The target is a bacterial META domain protein. Its binding site consists mostly of β-strands and neighboring loops, including a strand edge whose backbone is open to hydrogen bonding.

Target sequence: MRWMATLLMVCALATGCESDKDNGGGGKLVGTKWRLQAWSASSLDPTRFNITAEFGDAQISGTAAVNLYGGPYTASDGNFSVGDLYITQMAGSEAAMRAEAIYMDLLGQARHYEVTGTTLTLRNASHQTTLVFRSTGQKIPEF

The binder is a 79-residue miniprotein with this starting sequence: QYYVILLQLGKDTADVIVLDENGNVVKEVSFDKKKNSPADMRRVLRKAREEYGVSGTREERQEAAKRYAELRQRRLRRR

Folding the sequences together gives this model.
């Protein structure tokens, strides 16, 4: 068994014709919150699981189906990476634990990002789309 | 008082880490992915749960983990 989830590669069907209208394909991540909608690794529907990503100034965090996760990230000019991630160690159903392992592996492989409207797309080093998120955040009106 | 058990993933390593409620590391066991198996890590995780337990609300665990991540990032910048 591998330390990371076994890669169950199912090509993501997110045909991102709208994936890049900006130089570098970037967009601002700081202060944004997202829920996972699609992935490349499995025929499992990731929307059945609570998989989220929130971006602070230099830290990503969220729920990876069962557990909380987080760690440092960088994002600039369409380039993306996470540093060494942590994940809490609570047990969940086998399906949720499998989804968690798949998500953490794909997130660790991400090297490119693009924000288009309410969609965040992460791609691996070969520019293949591996994770697609939808925005969940409406900014609460500030006092 | 409560503890948070984390798996900290690295390029070639995995660490089982126990945090106190303030995000301080109270125990750490490191694994080399080339030498150790995932089963070794699962065994250590089971022992950590037995010895330290896991409690605290979701928000409390999140805060401890975030403090740990910030401190770890500072240490890595100094290296």
């Amino acid at each position: 068994m591998r330390w990371m989830a076994t890669l169950l590669m199912v090509c993501a069907l997110a045909t991102g014709c709208e994936s890049d209208k900006d130089n570098g394909g970037g967009g601002k991540l700081v202060g944004t919150k997202w829920r996972l909608q699609a992935w490349s690794a499995s025929s499992l529907d990731p929307t059945r699981f609570n998989i989220t990503a929130e971006f602070g100034d230099a830290q990503i965090s969220g729920t990876a189906a069962v557990n909380l996760y987080g760690g440092p990230y960088t994002a600039s000019d369409g380039n993306f990476s996470v540093g060494d991630l942590y994940i809490t160690q609570m047990a969940g159903s086998e399906a949720a634990m499998r989804a968690e392992a798949i998500y953490m592996d794909l997130l660790g492989q991400a090297r490119h990002y693009e924000v288009t409207g309410t969609t965040l797309t992460l791609r691996n080093a070969s520019h293949q789309t591996t994770l697609v998120f939808r925005s969940t955040g409406q900014k609460i009106p500030e006092f | 008082q409560y503890y948070v058990i984390l798996l900290q993933l690295g390029k070639d390593t995995a660490d089982v880490i126990v945090l106190d409620e303030n995000g301080n590391v109270v125990k750490e066991v490191s694994f080399d992915k080339k030498k150790n198996s995932p089963a070794d890590m699962r065994r250590v995780l089971r022992k950590a749960r037995e010895e330290y337990g896991v409690s605290g609300t979701r928000e409390e665990r999140q805060e401890a983990a975030k403090r740990y991540a910030e401190l770890r990032q500072r240490r890595l910048r100094r290296r």

Nothing here is measured in a lab: structures and outcomes alike are computed. At the outset, the binder's first strand pairs with the target's backbone from Leu85 to Gln89. Its first helix meets target Gln89, and its second lies across target Leu68 and Tyr86. This design is the current lead until a variant outperforms it.

Round 1 tests L6I+Q8L in the binder's first strand, where Leu6 rests against target Tyr86 and Thr88, and Gln8 hydrogen-bonds to the backbone of target Asp84 and Leu85. Modeling suggests that the binder retains its affinity, and neither substitution is kept. Ile6 only grazes target Ile87 and Gln89, while Leu8 lies against target Asp84 and Tyr86. Binder Leu9 gains nonpolar contacts, but binder Arg58 loses its hydrogen bond to target Thr63, so gains and losses may cancel.

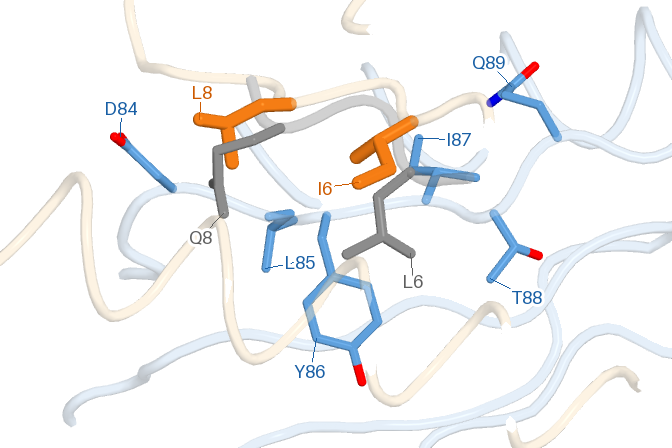
L6I+Q8L beside the target's Asp84 through Gln89, with old side chains in gray, new ones in orange and target residues in blue. These views use one predicted model apiece and draw its polar contacts as dashes; the description keeps to bonds found in a majority of the models.

Round 2 makes Q62F in the second helix, where Gln62 just brushes target Ser61 and Leu68. Predicted binding is up against the current lead, and Q62F is carried forward. Phe62 settles against target Leu68, Tyr69 and Tyr86, and the binder shifts, with its backbone hydrogen bonds rearranging along the paired strand. An aromatic ring probably suits this largely hydrophobic patch better than a polar amide does.

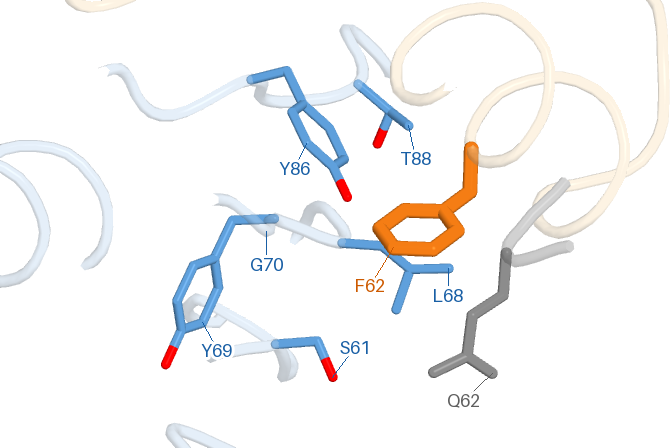
Q62F with nearby target residues, including Leu68, Tyr69 and Tyr86.

Round 3 combines L6F+K66Q. Strand residue Leu6 now pairs with the backbone of target Ile87 and touches Ile87 and Gln89, while Lys66, in the second helix, leans on target Tyr86. The computed outcome, relative to the current lead, is a gain, and both substitutions stay. Phe6 and Gln66 each contact Tyr86, and the binder shifts again, so that its Leu7 takes over the pairing with Ile87. A second ring against the tyrosine is a plausible benefit, but this round cannot divide the credit.

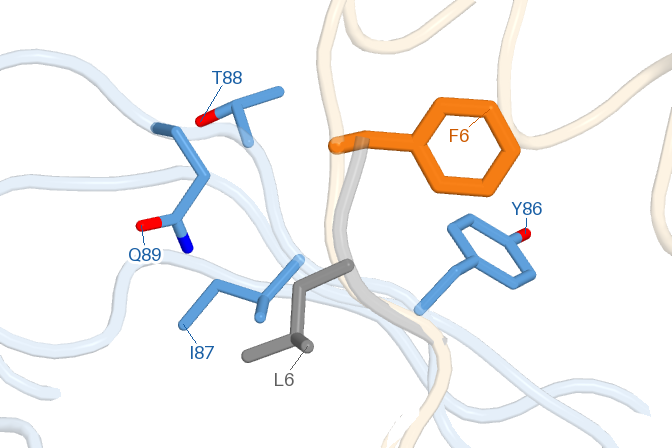
L6F near the target's Tyr86 through Gln89, with the old binder laid onto the new pose.

Round 4 brings R49K to the first helix. Arg49 reached target Gln89 in the starting design but has no steady contact in the current lead. Modeling suggests that the binder gains affinity, and Lys49 is adopted. The lysine donates a hydrogen bond to the backbone of Gln89. Both side chains are positive, so the advantage likely comes from how the smaller amino group fits in this pose.

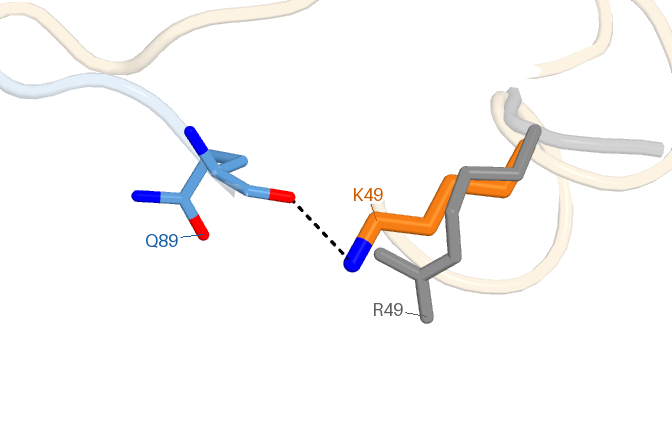
R49K and the target's Gln89.

Round 5 tries I5P at a strand position that makes only glancing contact with target Gln89. Predicted binding is down against the current lead, so Ile5 stays. Proline touches Gln89 just as lightly, and the contacts do not explain the loss. Because proline lacks a backbone NH and restricts backbone angles, it may distort the strand.

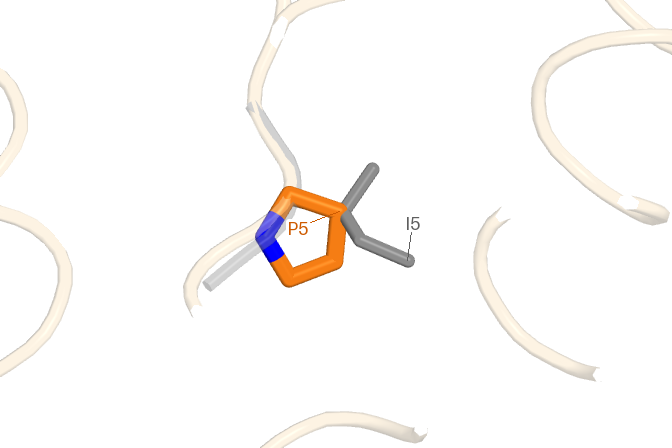
I5P, with no target residue close enough to be drawn.

Round 6 introduces Y68W in the second helix, where binder Tyr68 has no stable contact with the target. The expected outcome for binding is a gain, and Trp68 joins the current lead. The tryptophan makes no stable contact either. Elsewhere, binder Leu9 picks up target Ile87, and binder Arg61 lets go of target Thr88. The effect appears indirect, perhaps arising from packing within the binder.

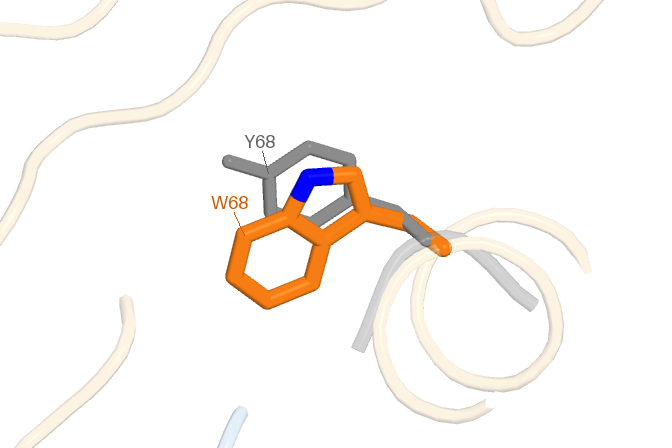
Y68W, with no target residue near enough to appear.

Round 7 tests A69N, replacing a second-helix alanine that sits against target Tyr86. In the model, the binder retains its affinity, and the current lead is unchanged. Asn69 keeps the tyrosine contact and adds no other. There seems to be room for a small polar side chain, but no reward for it.

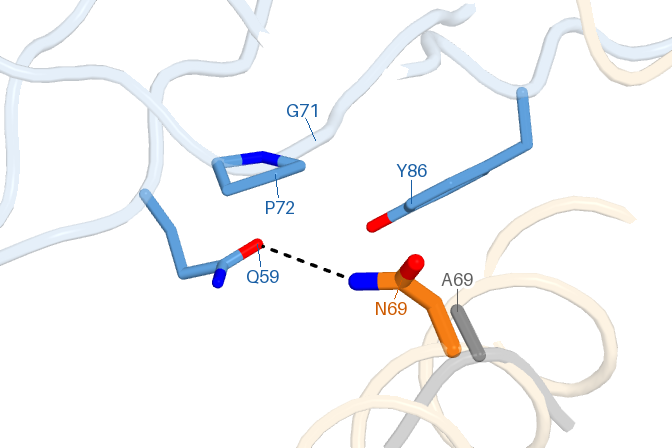
A69N among the target's Gln59, Gly71, Pro72 and Tyr86.

Round 8 makes G10E in the loop after the first strand, where Gly10 skims target Asp84. Predicted binding is sharply down, and the substitution is dropped. Glu10 also only skims Asp84. Binder Arg72 gains a salt bridge to that aspartate and binder Gln73 a hydrogen bond to target Gln59, yet these do not compensate. Two carboxylates may repel, or the loop may need a backbone shape that only glycine adopts easily.

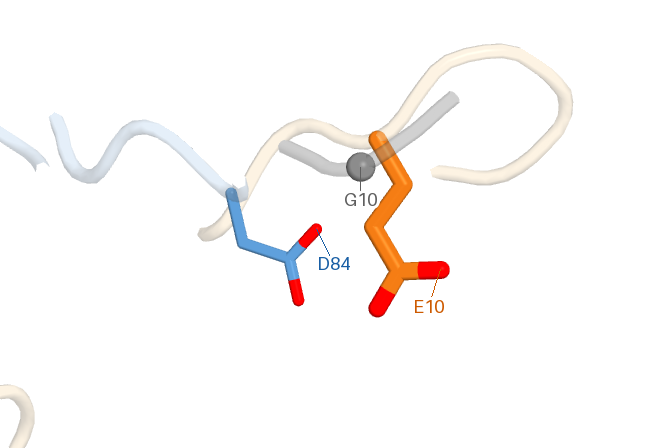
G10E and the target's Asp84.

Round 9 applies F6T to the strand phenylalanine resting on target Tyr86. Against the current lead, the computed outcome is a large loss, so Phe6 remains. Thr6 hydrogen-bonds to the backbone of target Ile87 but gives up the tyrosine. Binder Leu9, Lys49 and Arg58 lose contacts too, which suggests that the ring helps seat the whole binder.

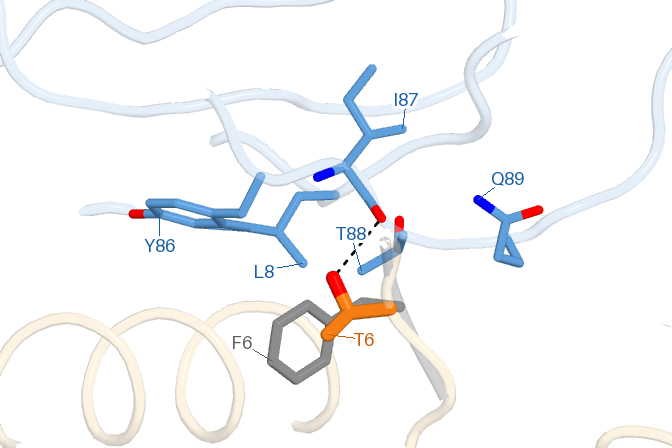
F6T with the target's Leu8 and Tyr86 through Gln89, the old binder laid onto the new pose.

Round 10 tries A65R, at another second-helix alanine lying against target Tyr86. Modeling suggests that the binder loses much of its affinity, and Ala65 is retained. The variant has no reliably predicted placement, so its contacts cannot be read. A long side chain probably does not fit where the helix comes so close to the target.

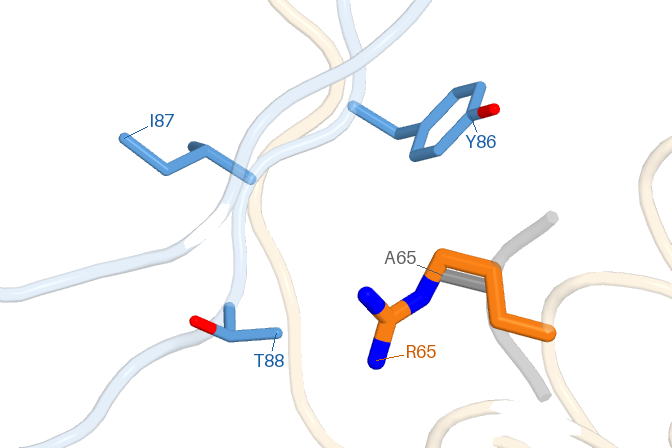
A65R near the target's Tyr86, Ile87 and Thr88, with the variant laid onto the earlier design's pose.

Round 11 tests A69L, returning to binder Ala69 and its contact with target Tyr86. Predicted binding is far below that of the current lead, which keeps its alanine. Leu69 still touches the tyrosine, so the contacts offer no explanation. Since the similarly sized asparagine is tolerated, leucine's bulkier, nonpolar tip may matter more than its length.

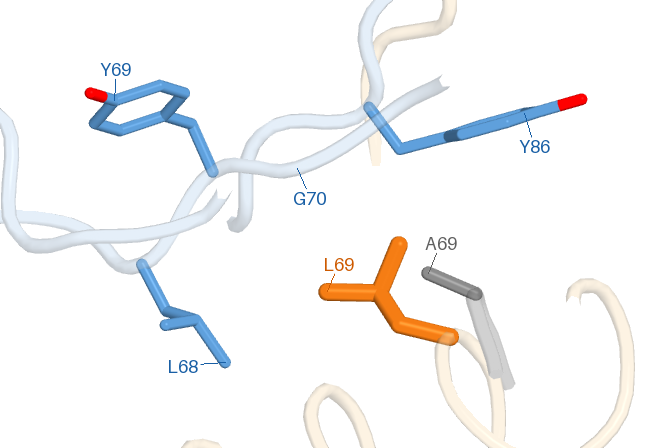
A69L with the target's Leu68, Tyr69, Gly70 and Tyr86, the old binder laid onto the new pose.

Round 12 makes E59D in the second helix, where binder Glu59 lies against target Leu68. The predicted outcome for binding is a wash, and Glu59 stays. The shorter aspartate hardly reaches Leu68, while binder Arg61 regains target Thr88. The glutamate's contact is probably minor, or else offset by this new one.

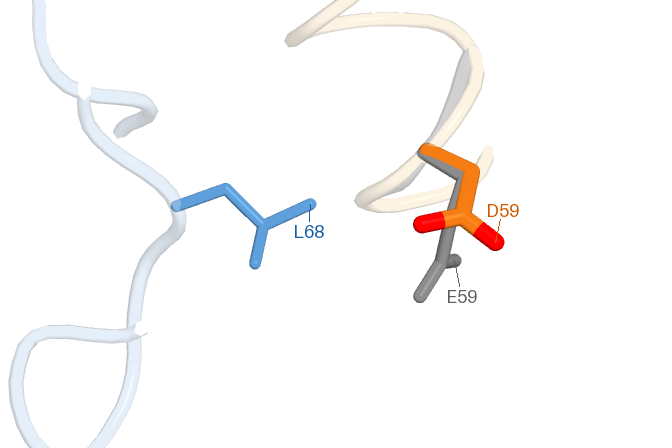
E59D and the target's Leu68.

Round 13 pairs F6Y+L45H. Binder Phe6 contacts target Tyr86, and Leu45, in the first helix, contacts target Gln89. Modeling suggests a steep loss of affinity, and neither substitution is kept. The variant cannot be placed on the target with confidence. Both substitutions put polar groups where nonpolar side chains were packed, which may be costly, but either one or both could be responsible.

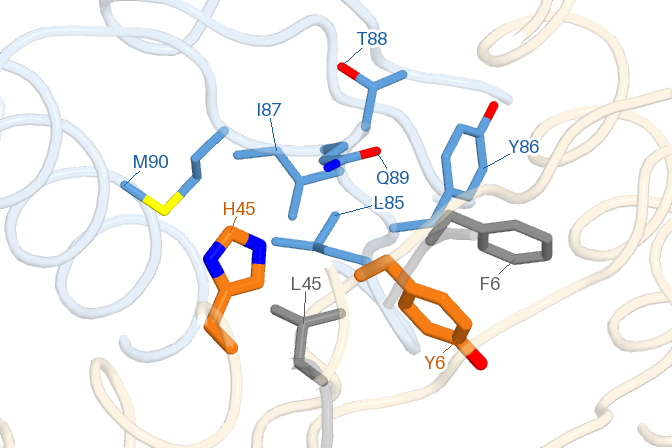
F6Y+L45H beside the target's Leu85 through Met90.

Round 14 introduces L7N. In the binder's first strand, Leu7 pairs with the backbone of target Ile87 and lays its side chain against Ile87 and Gln89. Predicted binding is down by a wide margin, so Leu7 remains. No dependable binding arrangement emerges. Asparagine could in principle keep the backbone pairing, but it favors strands less than leucine does and would likely offer poor cover for the isoleucine.

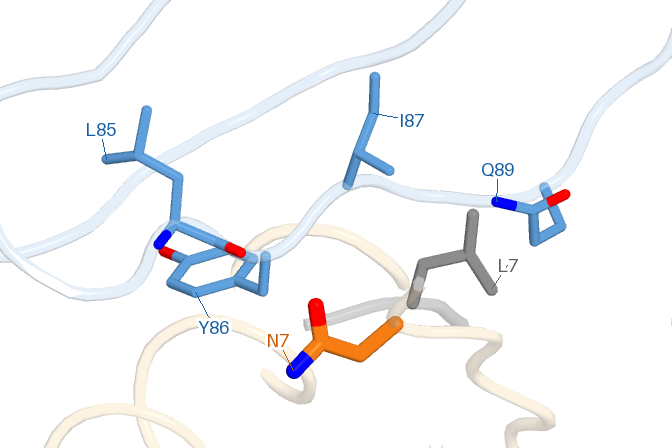
L7N with the target's Leu85, Tyr86, Ile87 and Gln89.

Round 15 tests K49V, replacing the first-helix lysine that hydrogen-bonds to the backbone of target Gln89. The computed outcome, compared with the current lead, is a loss, and Lys49 stays. Valine is short, has no side-chain donor and makes no lasting target contact. Together with the arginine result, this suggests that the position pays off when a donor actually reaches that backbone.

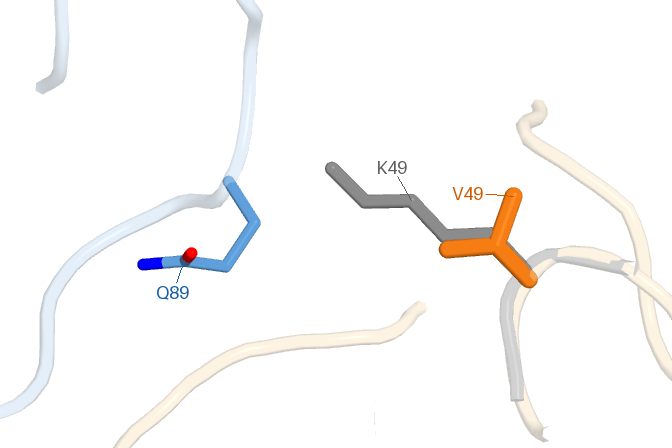
K49V and the target's Gln89.

Round 16 combines M41V+Q73E. Met41, in the first helix, has no persistent target contact, and Gln73, in the second, lightly touches target Gln59. The binder is modeled to retain its affinity, and the current lead stands. Neither Val41 nor Glu73 engages the target steadily, so both positions are probably peripheral.

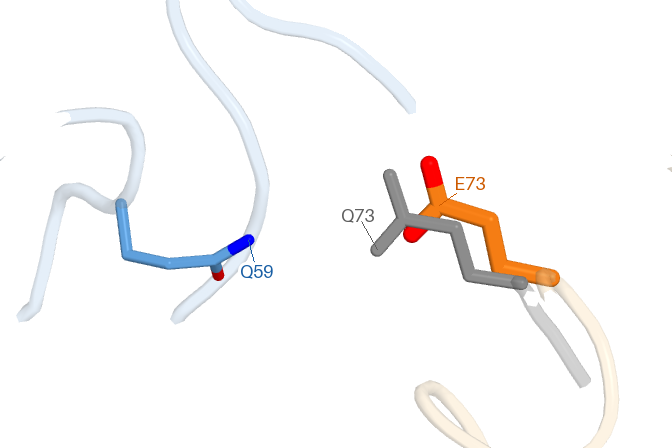
Q73E and the target's Gln59.

Round 17 makes A65Q, again at binder Ala65 against target Tyr86. Predicted binding is heavily down, and the substitution is discarded. Gln65 touches target Tyr86, Ile87 and Thr88, and binder Phe62 adds contacts with target Gly70 and Thr88, so a longer contact list need not mean a better fit. With both glutamine and arginine faring badly, the likely cause is a long polar side chain crowding a tight space.

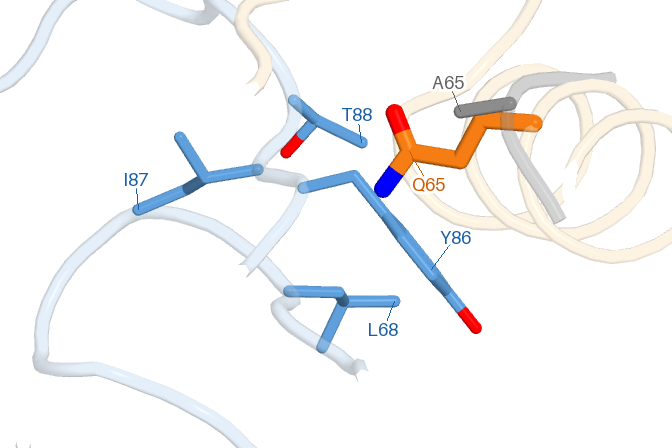
A65Q among the target's Leu68, Tyr86, Ile87 and Thr88.

The best design overall is the one from round 6, carrying L6F+R49K+Q62F+K66Q+Y68W. It is predicted to bind far better than the starting design, and its interface is modeled with confidence.

Final sequence: QYYVIFLQLGKDTADVIVLDENGNVVKEVSFDKKKNSPADMRRVLRKAKEEYGVSGTREERFEAAQRWAELRQRRLRRR

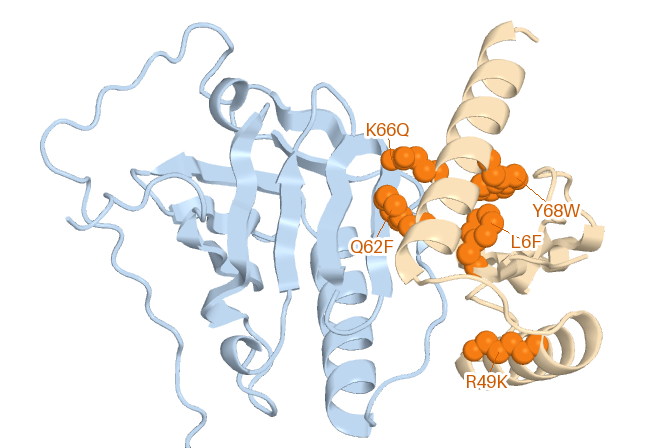
The whole final complex, with the target in pale blue, the binder in pale orange and side chains that differ from the start as orange spheres.

For this target, the predictions favor a binder that pairs a strand with the exposed edge and surrounds Tyr86 with close-fitting side chains. Binder Leu7 and Leu9 hydrogen-bond to the backbone of target Ile87 and Leu85, respectively, and supply nonpolar cover for Ile87, with Leu9 also reaching target Met104. Phenylalanine is favored at binder position 6, against target Tyr86, and at position 62, against target Leu68, Tyr69 and Tyr86. Binder position 65 does best as alanine among the residues tried, and position 69 accepts alanine or asparagine. At target Gln89, the favored arrangement has binder Leu45 alongside and Lys49 donating a hydrogen bond to the backbone. Binder Arg58 adds a hydrogen bond to the backbone of target Val66, though it is never varied, and Trp68 appears to help indirectly.

On the binder, the predictions argue against proline at position 5, threonine at 6, asparagine at 7, glutamate at 10, valine at 49, long polar side chains at 65, leucine at 69 and the combination F6Y+L45H. They favor nonpolar packing around the paired strand and the target's Tyr86, with side chains kept small where the second helix presses closest.